# Shaping a nanobody against a CarD family regulator

An exposed β-strand poses a chemical problem: its backbone offers hydrogen bonds, but a partner must also fit the mix of greasy, aromatic and charged side chains around it. The site here, on a CarD family transcriptional regulator from Bacillota, combined such a strand with neighbouring loops and helices. None of these binders was made or assayed, so all structures and binding effects are predictions.

Target sequence: MFKVGELIIYSAHGICQIDDICEKTYNGITKKYYVLHPLDNLKLSISTPVNNKAVNMLELLDRNEAKILLNSFHSPGIEWIENNKERTKVYSDIINSGNRKELSKVVNTLLRKKVELELDNKKLLDQDLKLLISVQNILYRELAYSLNTSFESIMEEISNSVHAEVSATV

Starting nanobody: QLQLVESGGGLVQAGGSMRLSCAASGTNEKLSWGWHRQAPGKQRELVAKILEVAWVYDDSVKGRFTISRDNTKNTVYLQMNSLKVEDTAVYYCAAEEAFIFPYEYWGQGTQVTVSS

The predicted pose of the binder on its target:
Amino acid sequence: MFKVGELIIYSAHGICQIDDICEKTYNGITKKYYVLHPLDNLKLSISTPVNNKAVNMLELLDRNEAKILLNSFHSPGIEWIENNKERTKVYSDIINSGNRKELSKVVNTLLRKKVELELDNKKLLDQDLKLLISVQNILYRELAYSLNTSFESIMEEISNSVHAEVSATV
Amino acid sequence: QLQLVESGGGLVQAGGSMRLSCAASGTNEKLSWGWHRQAPGKQRELVAKILEVAWVYDDSVKGRFTISRDNTKNTVYLQMNSLKVEDTAVYYCAAEEAFIFPYEYWGQGTQVTVSS
Repeated sequence: MFKVGELIIYSAHGICQIDDICEKTYNGITKKYYVLHPLDNLKLSISTPVNNKAVNMLELLDRNEAKILLNSFHSPGIEWIENNKERTKVYSDIINSGNRKELSKVVNTLLRKKVELELDNKKLLDQDLKLLISVQNILYRELAYSLNTSFESIMEEISNSVHAEVSATV
Repeated sequence: QLQLVESGGGLVQAGGSMRLSCAASGTNEKLSWGWHRQAPGKQRELVAKILEVAWVYDDSVKGRFTISRDNTKNTVYLQMNSLKVEDTAVYYCAAEEAFIFPYEYWGQGTQVTVSS
């Protein structure tokens, strides 16, 4: 049960702050709702049921958890799945699970592939790029907040880690 | 594959009400739905969004606009009350099949004009 003023991760809206917990009636049904706003768009107001099992609301990583996750980009990603439809499904399932360790492995794997393809003057498939951008927008913003730094600094550090590791294996 | 058709726009006096409809073909119940609007010379902006069990509103329309859906008719509605001249825009219906992906399906838009 989250409390007013608490920061959480809410779906594709990223870091949100709980503004209120109140009863609301929709289609004749009265339930308790969290009212939240995304930190990166203060004009939006989100209302979601307190007992909502359809959408993951997650506690933010603490500083130590964030540091461990950031350092994991020096480790190998997961095995590449050659079939693009299977890959999209597996990665989408991982993204929807909210498991940050598994999310970071997906990002790591996609970034390593992106770097490898760039060395051969090729690019990620559009679907893979969309997955990468989606996860980066969620994961990197949380890491930046938990480590008290910027999205750009997180992106640069992860990019440098991945480039160093790909170069070391060539 | 999914086709979205907006209806219900037109001319209305300030303070009035209007209901927009968005009919979909080939939809399923797991879609997220949104209404966006684009005023002359401005970028398209989110007005309201309905998720599986949650709602999103822009602060400028909160309390005046209500998004709802009727799954038996494959239709999403935007009830607009207490309309202001500032609400004048082309209103677009949008839908998406996955939480992570941006909106994949857009209607052609319907004009709403609010006169003083």

Numbering runs sequentially along each chain, without an antibody scheme. At the start, the binder's CDR2 lay along target residues 43 to 49, while CDR3 reached the helices. Each variant was compared with the working design, meaning the best one up to that point.

## 1. F101Q

As far as predicted binding went, F101Q was neutral. In CDR3, Phe101 had rested against target Leu131, whereas Gln101 made a hydrogen bond involving backbone with target Ser134. The polar contact may have offset the lost hydrophobic one. The working design kept Phe101.

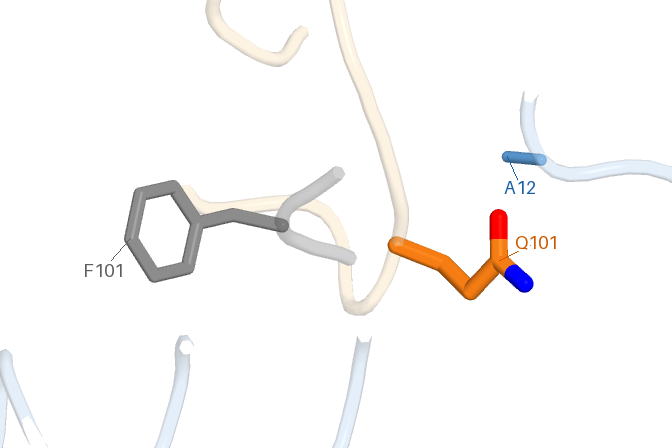
F101Q near target Ala12, with the old binder laid onto the new pose, the old side chain gray, the new one orange and the target residue blue. Dashes in these pictures mark polar contacts in a single prediction; the text counts only contacts that most of the models share.

## 2. Y57H

Y57H was worth a look because it impaired predicted binding. Both residues at this CDR2 position made a backbone hydrogen bond with target Ser45, but the binder's framework Leu46 lost contact with target Leu44. Tyrosine may have helped support the surrounding interface, and it stayed.

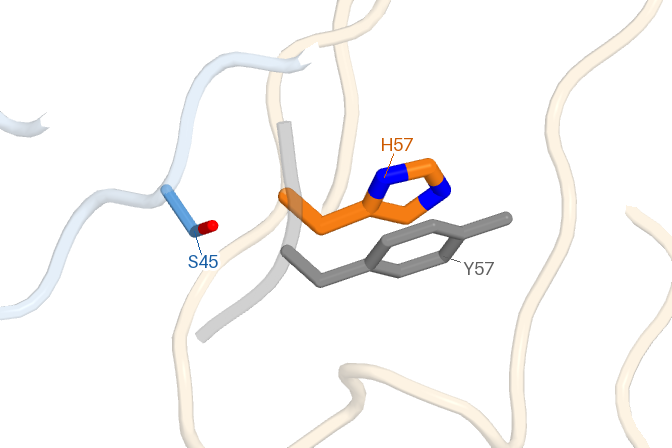
Y57H beside target Ser45.

## 3. P102V

Of the working design and the P102V variant, the better predicted binder was the variant. Pro102 in CDR3 had no stable target contact, while valine nestled against target Gln127 and Leu131. Binder Phe99 also gained contact with target Val55. A branched hydrophobic residue, free of proline's backbone constraint, probably let the loop settle against the helix. The swap was carried forward.

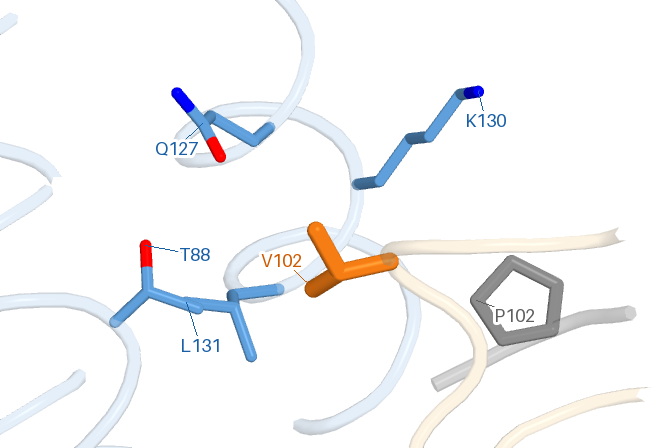
P102V among target Thr88, Gln127, Lys130 and Leu131, with the old binder laid onto the new pose.

## 4. D58E

D58E in the binder's CDR2 weakened modelled binding. Asp58 had formed a salt bridge with target Lys43. Glutamate touched target Lys43 and Leu44 without that bridge, and binder Glu45 lost its own bridge to the same lysine. Although binder Val53 gained contact with target Ala54, the extra methylene seemed to misplace the charge. Asp58 stayed.

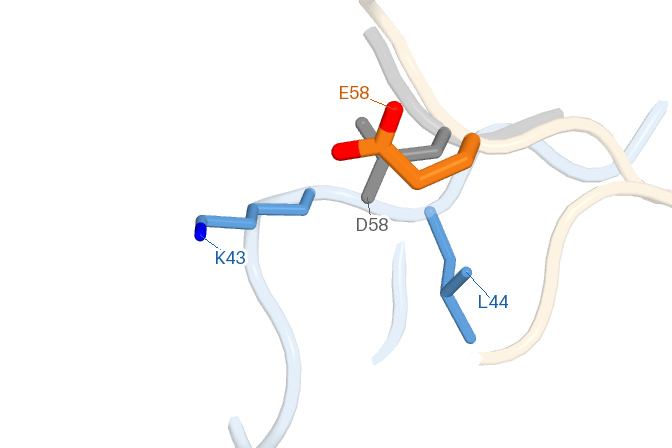
D58E with target Lys43 and Leu44.

## 5. W55M

The change was W55M, and the computed hold on the target was far looser. Trp55 in CDR2 had lain against target Lys24, Tyr26, Tyr33 and Ser47. Methionine kept both tyrosine contacts and the backbone pairing with Ser47, but lost the Lys24 contact, the packing on Ser47 and a further hydrogen bond to it. A flexible chain apparently could not replace the broad indole ring, which was retained.

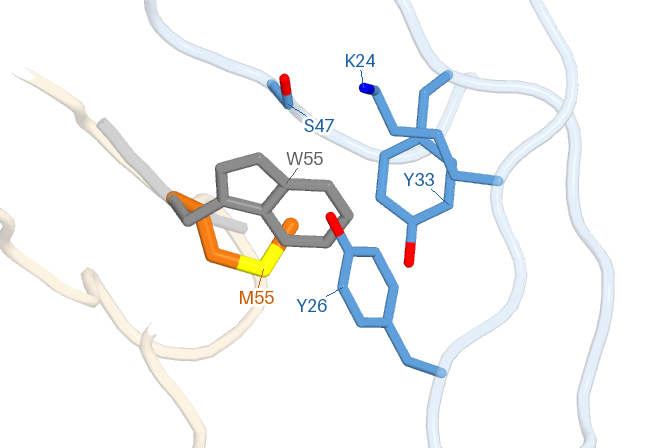
W55M among target Lys24, Tyr26, Tyr33 and Ser47.

## 6. I50L

Given I50L, the nanobody was expected to bind about as before. Ile50 in CDR2 had leaned on target Tyr26, which leucine only grazed. Binder Phe99 and Ile100 also lost their respective contacts with target Val55 and Ile95. The contacts did not explain why these losses cost so little. Ile50 remained.

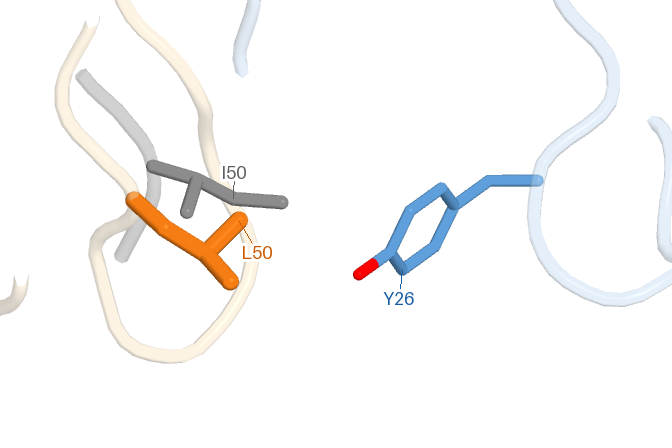
I50L next to target Tyr26.

## 7. V102Q

For predicted binding, V102Q was detrimental. Valine's packing against target Gln127 and Leu131 gave way to glancing contacts with Lys130 and Leu131, and binder Phe99 parted from target Val55. This helical patch seemed to suit a compact hydrophobic side chain better than a longer polar one, so Val102 stayed.

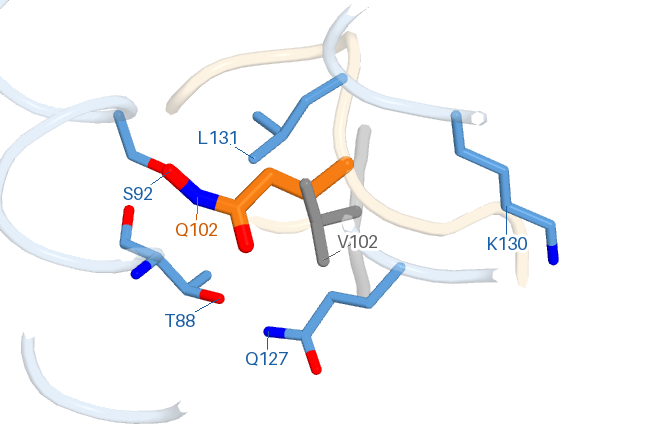
V102Q among target Thr88, Ser92, Gln127, Lys130 and Leu131.

## 8. E52R

E52R deserved a look because it lowered predicted affinity. Glu52 in CDR2 had only brushed target Tyr26 and Ala54, while arginine sat more firmly against that alanine. Packing alone did not explain the loss, though a positive charge may have been unwelcome at a site bearing several lysines. The swap was dropped.

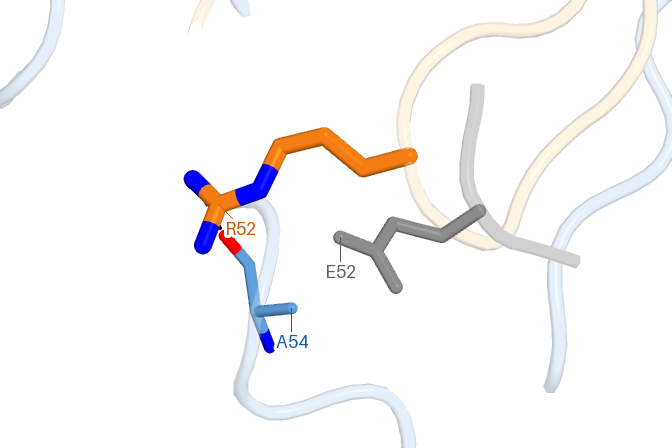
E52R beside target Ala54.

## 9. E52I

Between the working design and the E52I variant, the prediction favored the working design. Isoleucine scarcely reached target Ala54, although binder Val53 gained a contact there. Since both a positive and an uncharged replacement fared worse, Glu52 may have contributed through its negative charge, and it was kept.

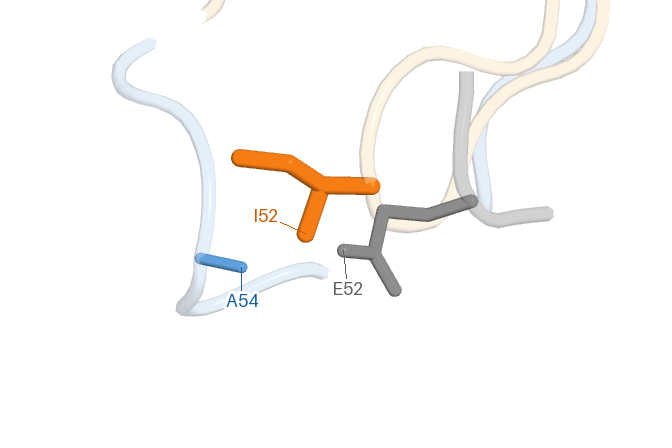
E52I beside target Ala54.

## 10. W55K

W55K in the binder greatly weakened predicted binding. The variant could not be placed reliably on the target, so its contacts were unknown. Lysine presumably lacked the flat surface that tryptophan offered target Tyr26 and Tyr33, and it may have been repelled by target Lys24. Trp55 stayed.

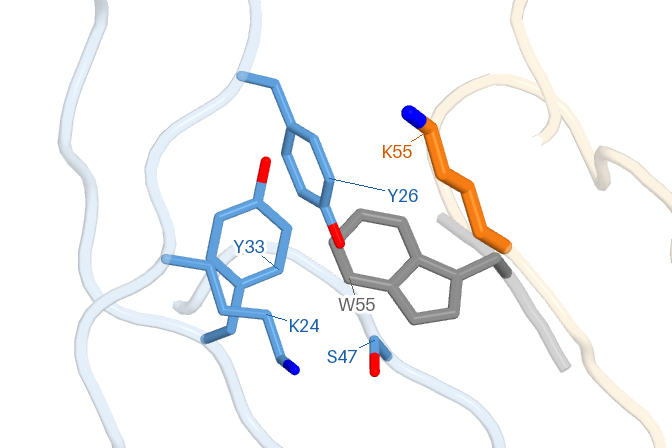
W55K with target Lys24, Tyr26, Tyr33 and Ser47.

## 11. W55N

With the change W55N, the modelled grip became far looser. No dependable binding arrangement emerged. Asparagine can form hydrogen bonds, but it was probably too small and polar to cover the aromatic patch beneath the tryptophan. The working design was unchanged.

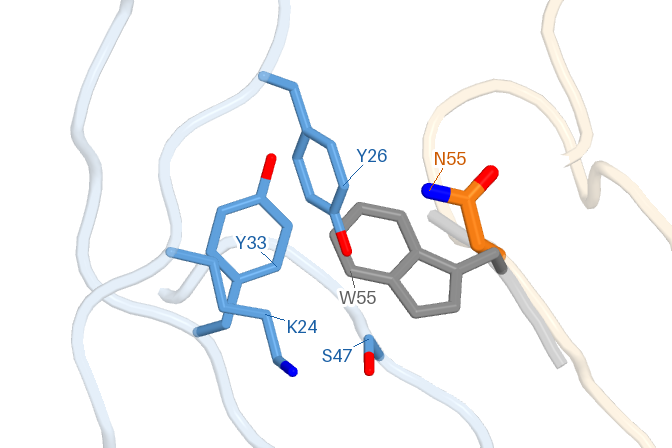
W55N with target Lys24, Tyr26, Tyr33 and Ser47.

## 12. L51Y

Given L51Y, the nanobody was expected to bind better. Leu51 in CDR2 had only skimmed target Val55, whereas tyrosine lay against both Ala54 and Val55 in that target loop. Its longer, flatter side chain plausibly closed a gap over these small hydrophobic residues. Tyr51 joined the working design.

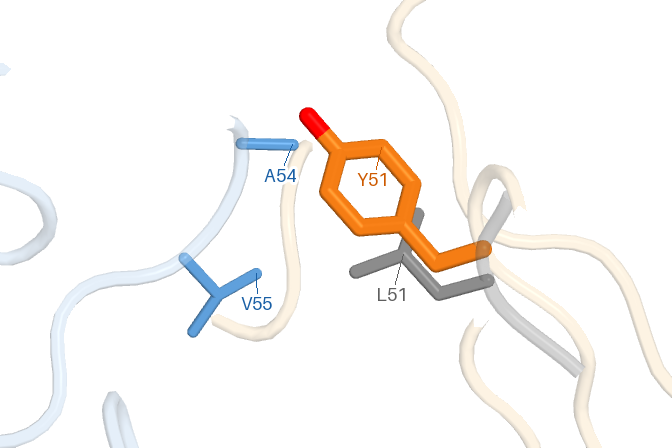
L51Y with target Ala54 and Val55.

## 13. Y57R

As far as computed binding went, Y57R was severely detrimental. Tyr57 had paired its backbone with target Ser45, and the arginine variant had no trustworthy pose. A backbone bond does not itself explain a side-chain preference. Both histidine and arginine may have removed support from the tyrosine ring, with arginine also adding positive charge near target Lys43. Tyr57 stayed.

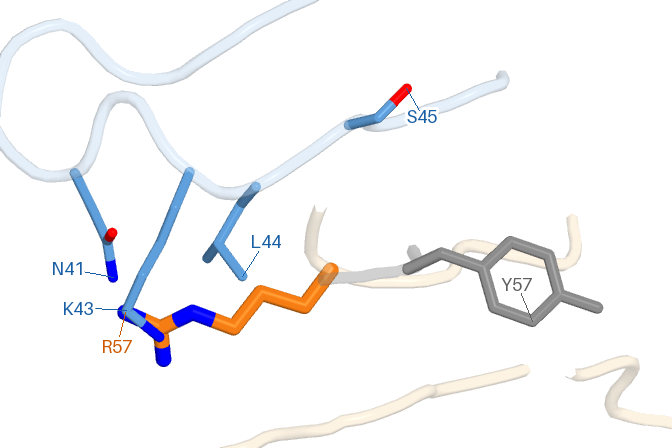
Y57R near target Asn41, Lys43, Leu44 and Ser45, with the variant laid onto the earlier design's pose.

## 14. Y51N

Y51N merited attention because it impaired modelled binding. Asparagine made no lasting contact where tyrosine had covered target Ala54 and Val55. Binder Val53 also lost its backbone hydrogen bond to target Tyr33, and binder Phe99 left target Val55. As with leucine, insufficient reach was a likely cause, and Tyr51 remained.

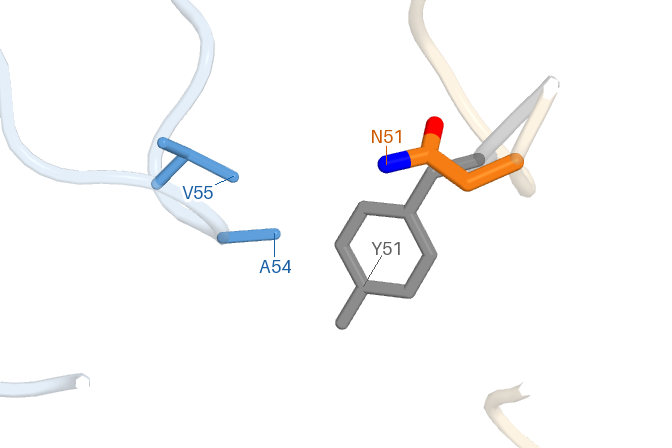
Y51N with target Ala54 and Val55.

## 15. V53D

Of the working design and the V53D variant, the variant was predicted to bind better. Aspartate preserved this CDR2 position's contacts with target Tyr26 and Pro49 and its backbone hydrogen bond to Tyr33, while adding a salt bridge to target Lys31. Binder Lys49 also gained a hydrogen bond to target His13. Pairing a charge without sacrificing packing probably accounted for the gain, and Asp53 was carried forward.

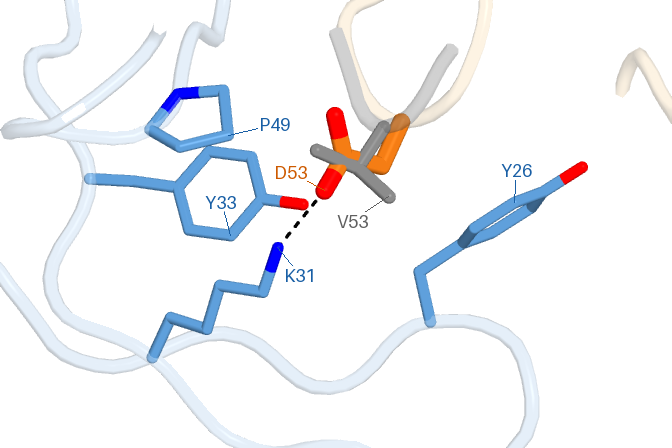
V53D among target Tyr26, Lys31, Tyr33 and Pro49.

## 16. V56H

The swap was V56H, and the predicted hold was much looser. Val56 in CDR2 had sat against target Leu44 and Ile46. Histidine kept these contacts and added packing and a hydrogen bond with target His13. However, binder Lys49 lost its bond to His13, and binder Leu46 and Asp53 parted from target Leu44 and Tyr26, respectively. The larger, polar ring seemed to unsettle its neighbours, so Val56 stayed.

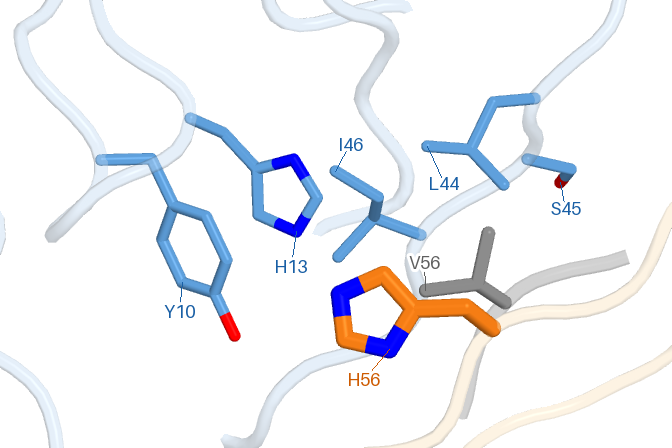
V56H among target Tyr10, His13, Leu44, Ser45 and Ile46.

## 17. Y103Q

Given Y103Q, the nanobody was expected to bind about equally well. Tyr103 in CDR3 had touched target Thr88 and Gln127 and hydrogen-bonded to the latter, while glutamine made no persistent contact. Those interactions may have added little net benefit, though the contacts did not show why. Tyr103 was kept.

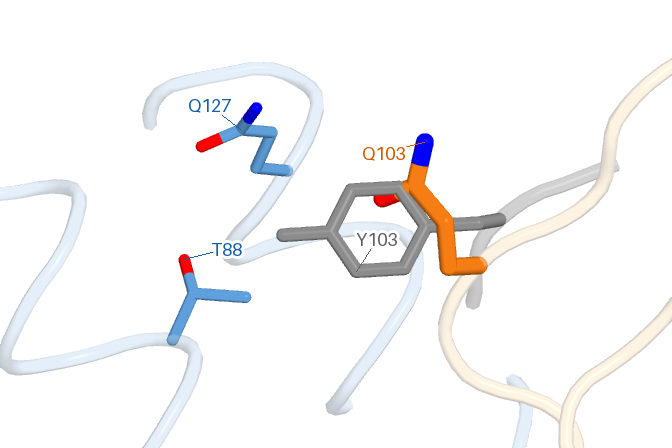
Y103Q with target Thr88 and Gln127.

## The resulting design

The best design overall combined L51Y, V53D and P102V. It was predicted to bind far better than the start, with a confidently modelled interface.

Final sequence: QLQLVESGGGLVQAGGSMRLSCAASGTNEKLSWGWHRQAPGKQRELVAKIYEDAWVYDDSVKGRFTISRDNTKNTVYLQMNSLKVEDTAVYYCAAEEAFIFVYEYWGQGTQVTVSS

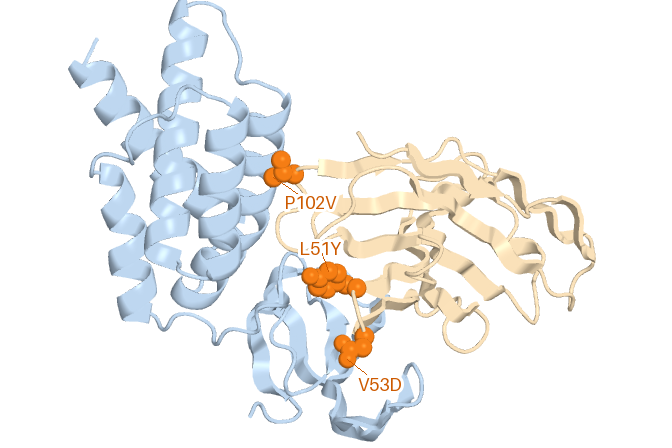
The whole final complex, with the target pale blue, the binder pale orange and the side chains changed by L51Y, V53D and P102V as orange spheres.

## What this target wants from a binder

The predictions favored a CDR2 that paired its backbone with target Ser45 and Ser47 and carried closely fitted side chains. Binder Trp55 supplied a broad aromatic face for target Tyr26 and Tyr33, and Val56 a small hydrophobic group for target Leu44 and Ile46. Binder Tyr57 mattered even though its direct contact ran through the backbone.

Around that core, the models preferred a long aromatic residue at binder position 51 over target Ala54 and Val55, an aspartate at 53 facing target Lys31, and a compact hydrophobic residue at 102 against target Leu131. They also favored keeping binder Glu52 and Asp58. Binder positions 50, 101 and 103 each tolerated the one alternative tried.

The predictions argued most strongly against replacing the binder's Trp55, putting a bulky polar ring at 56 or placing arginine at 57. They also disfavored polar amides at 51 and 102, loss of the acid at 52 and a longer acid at 58. The swaps that improved predicted binding all added contacts while preserving those already in place.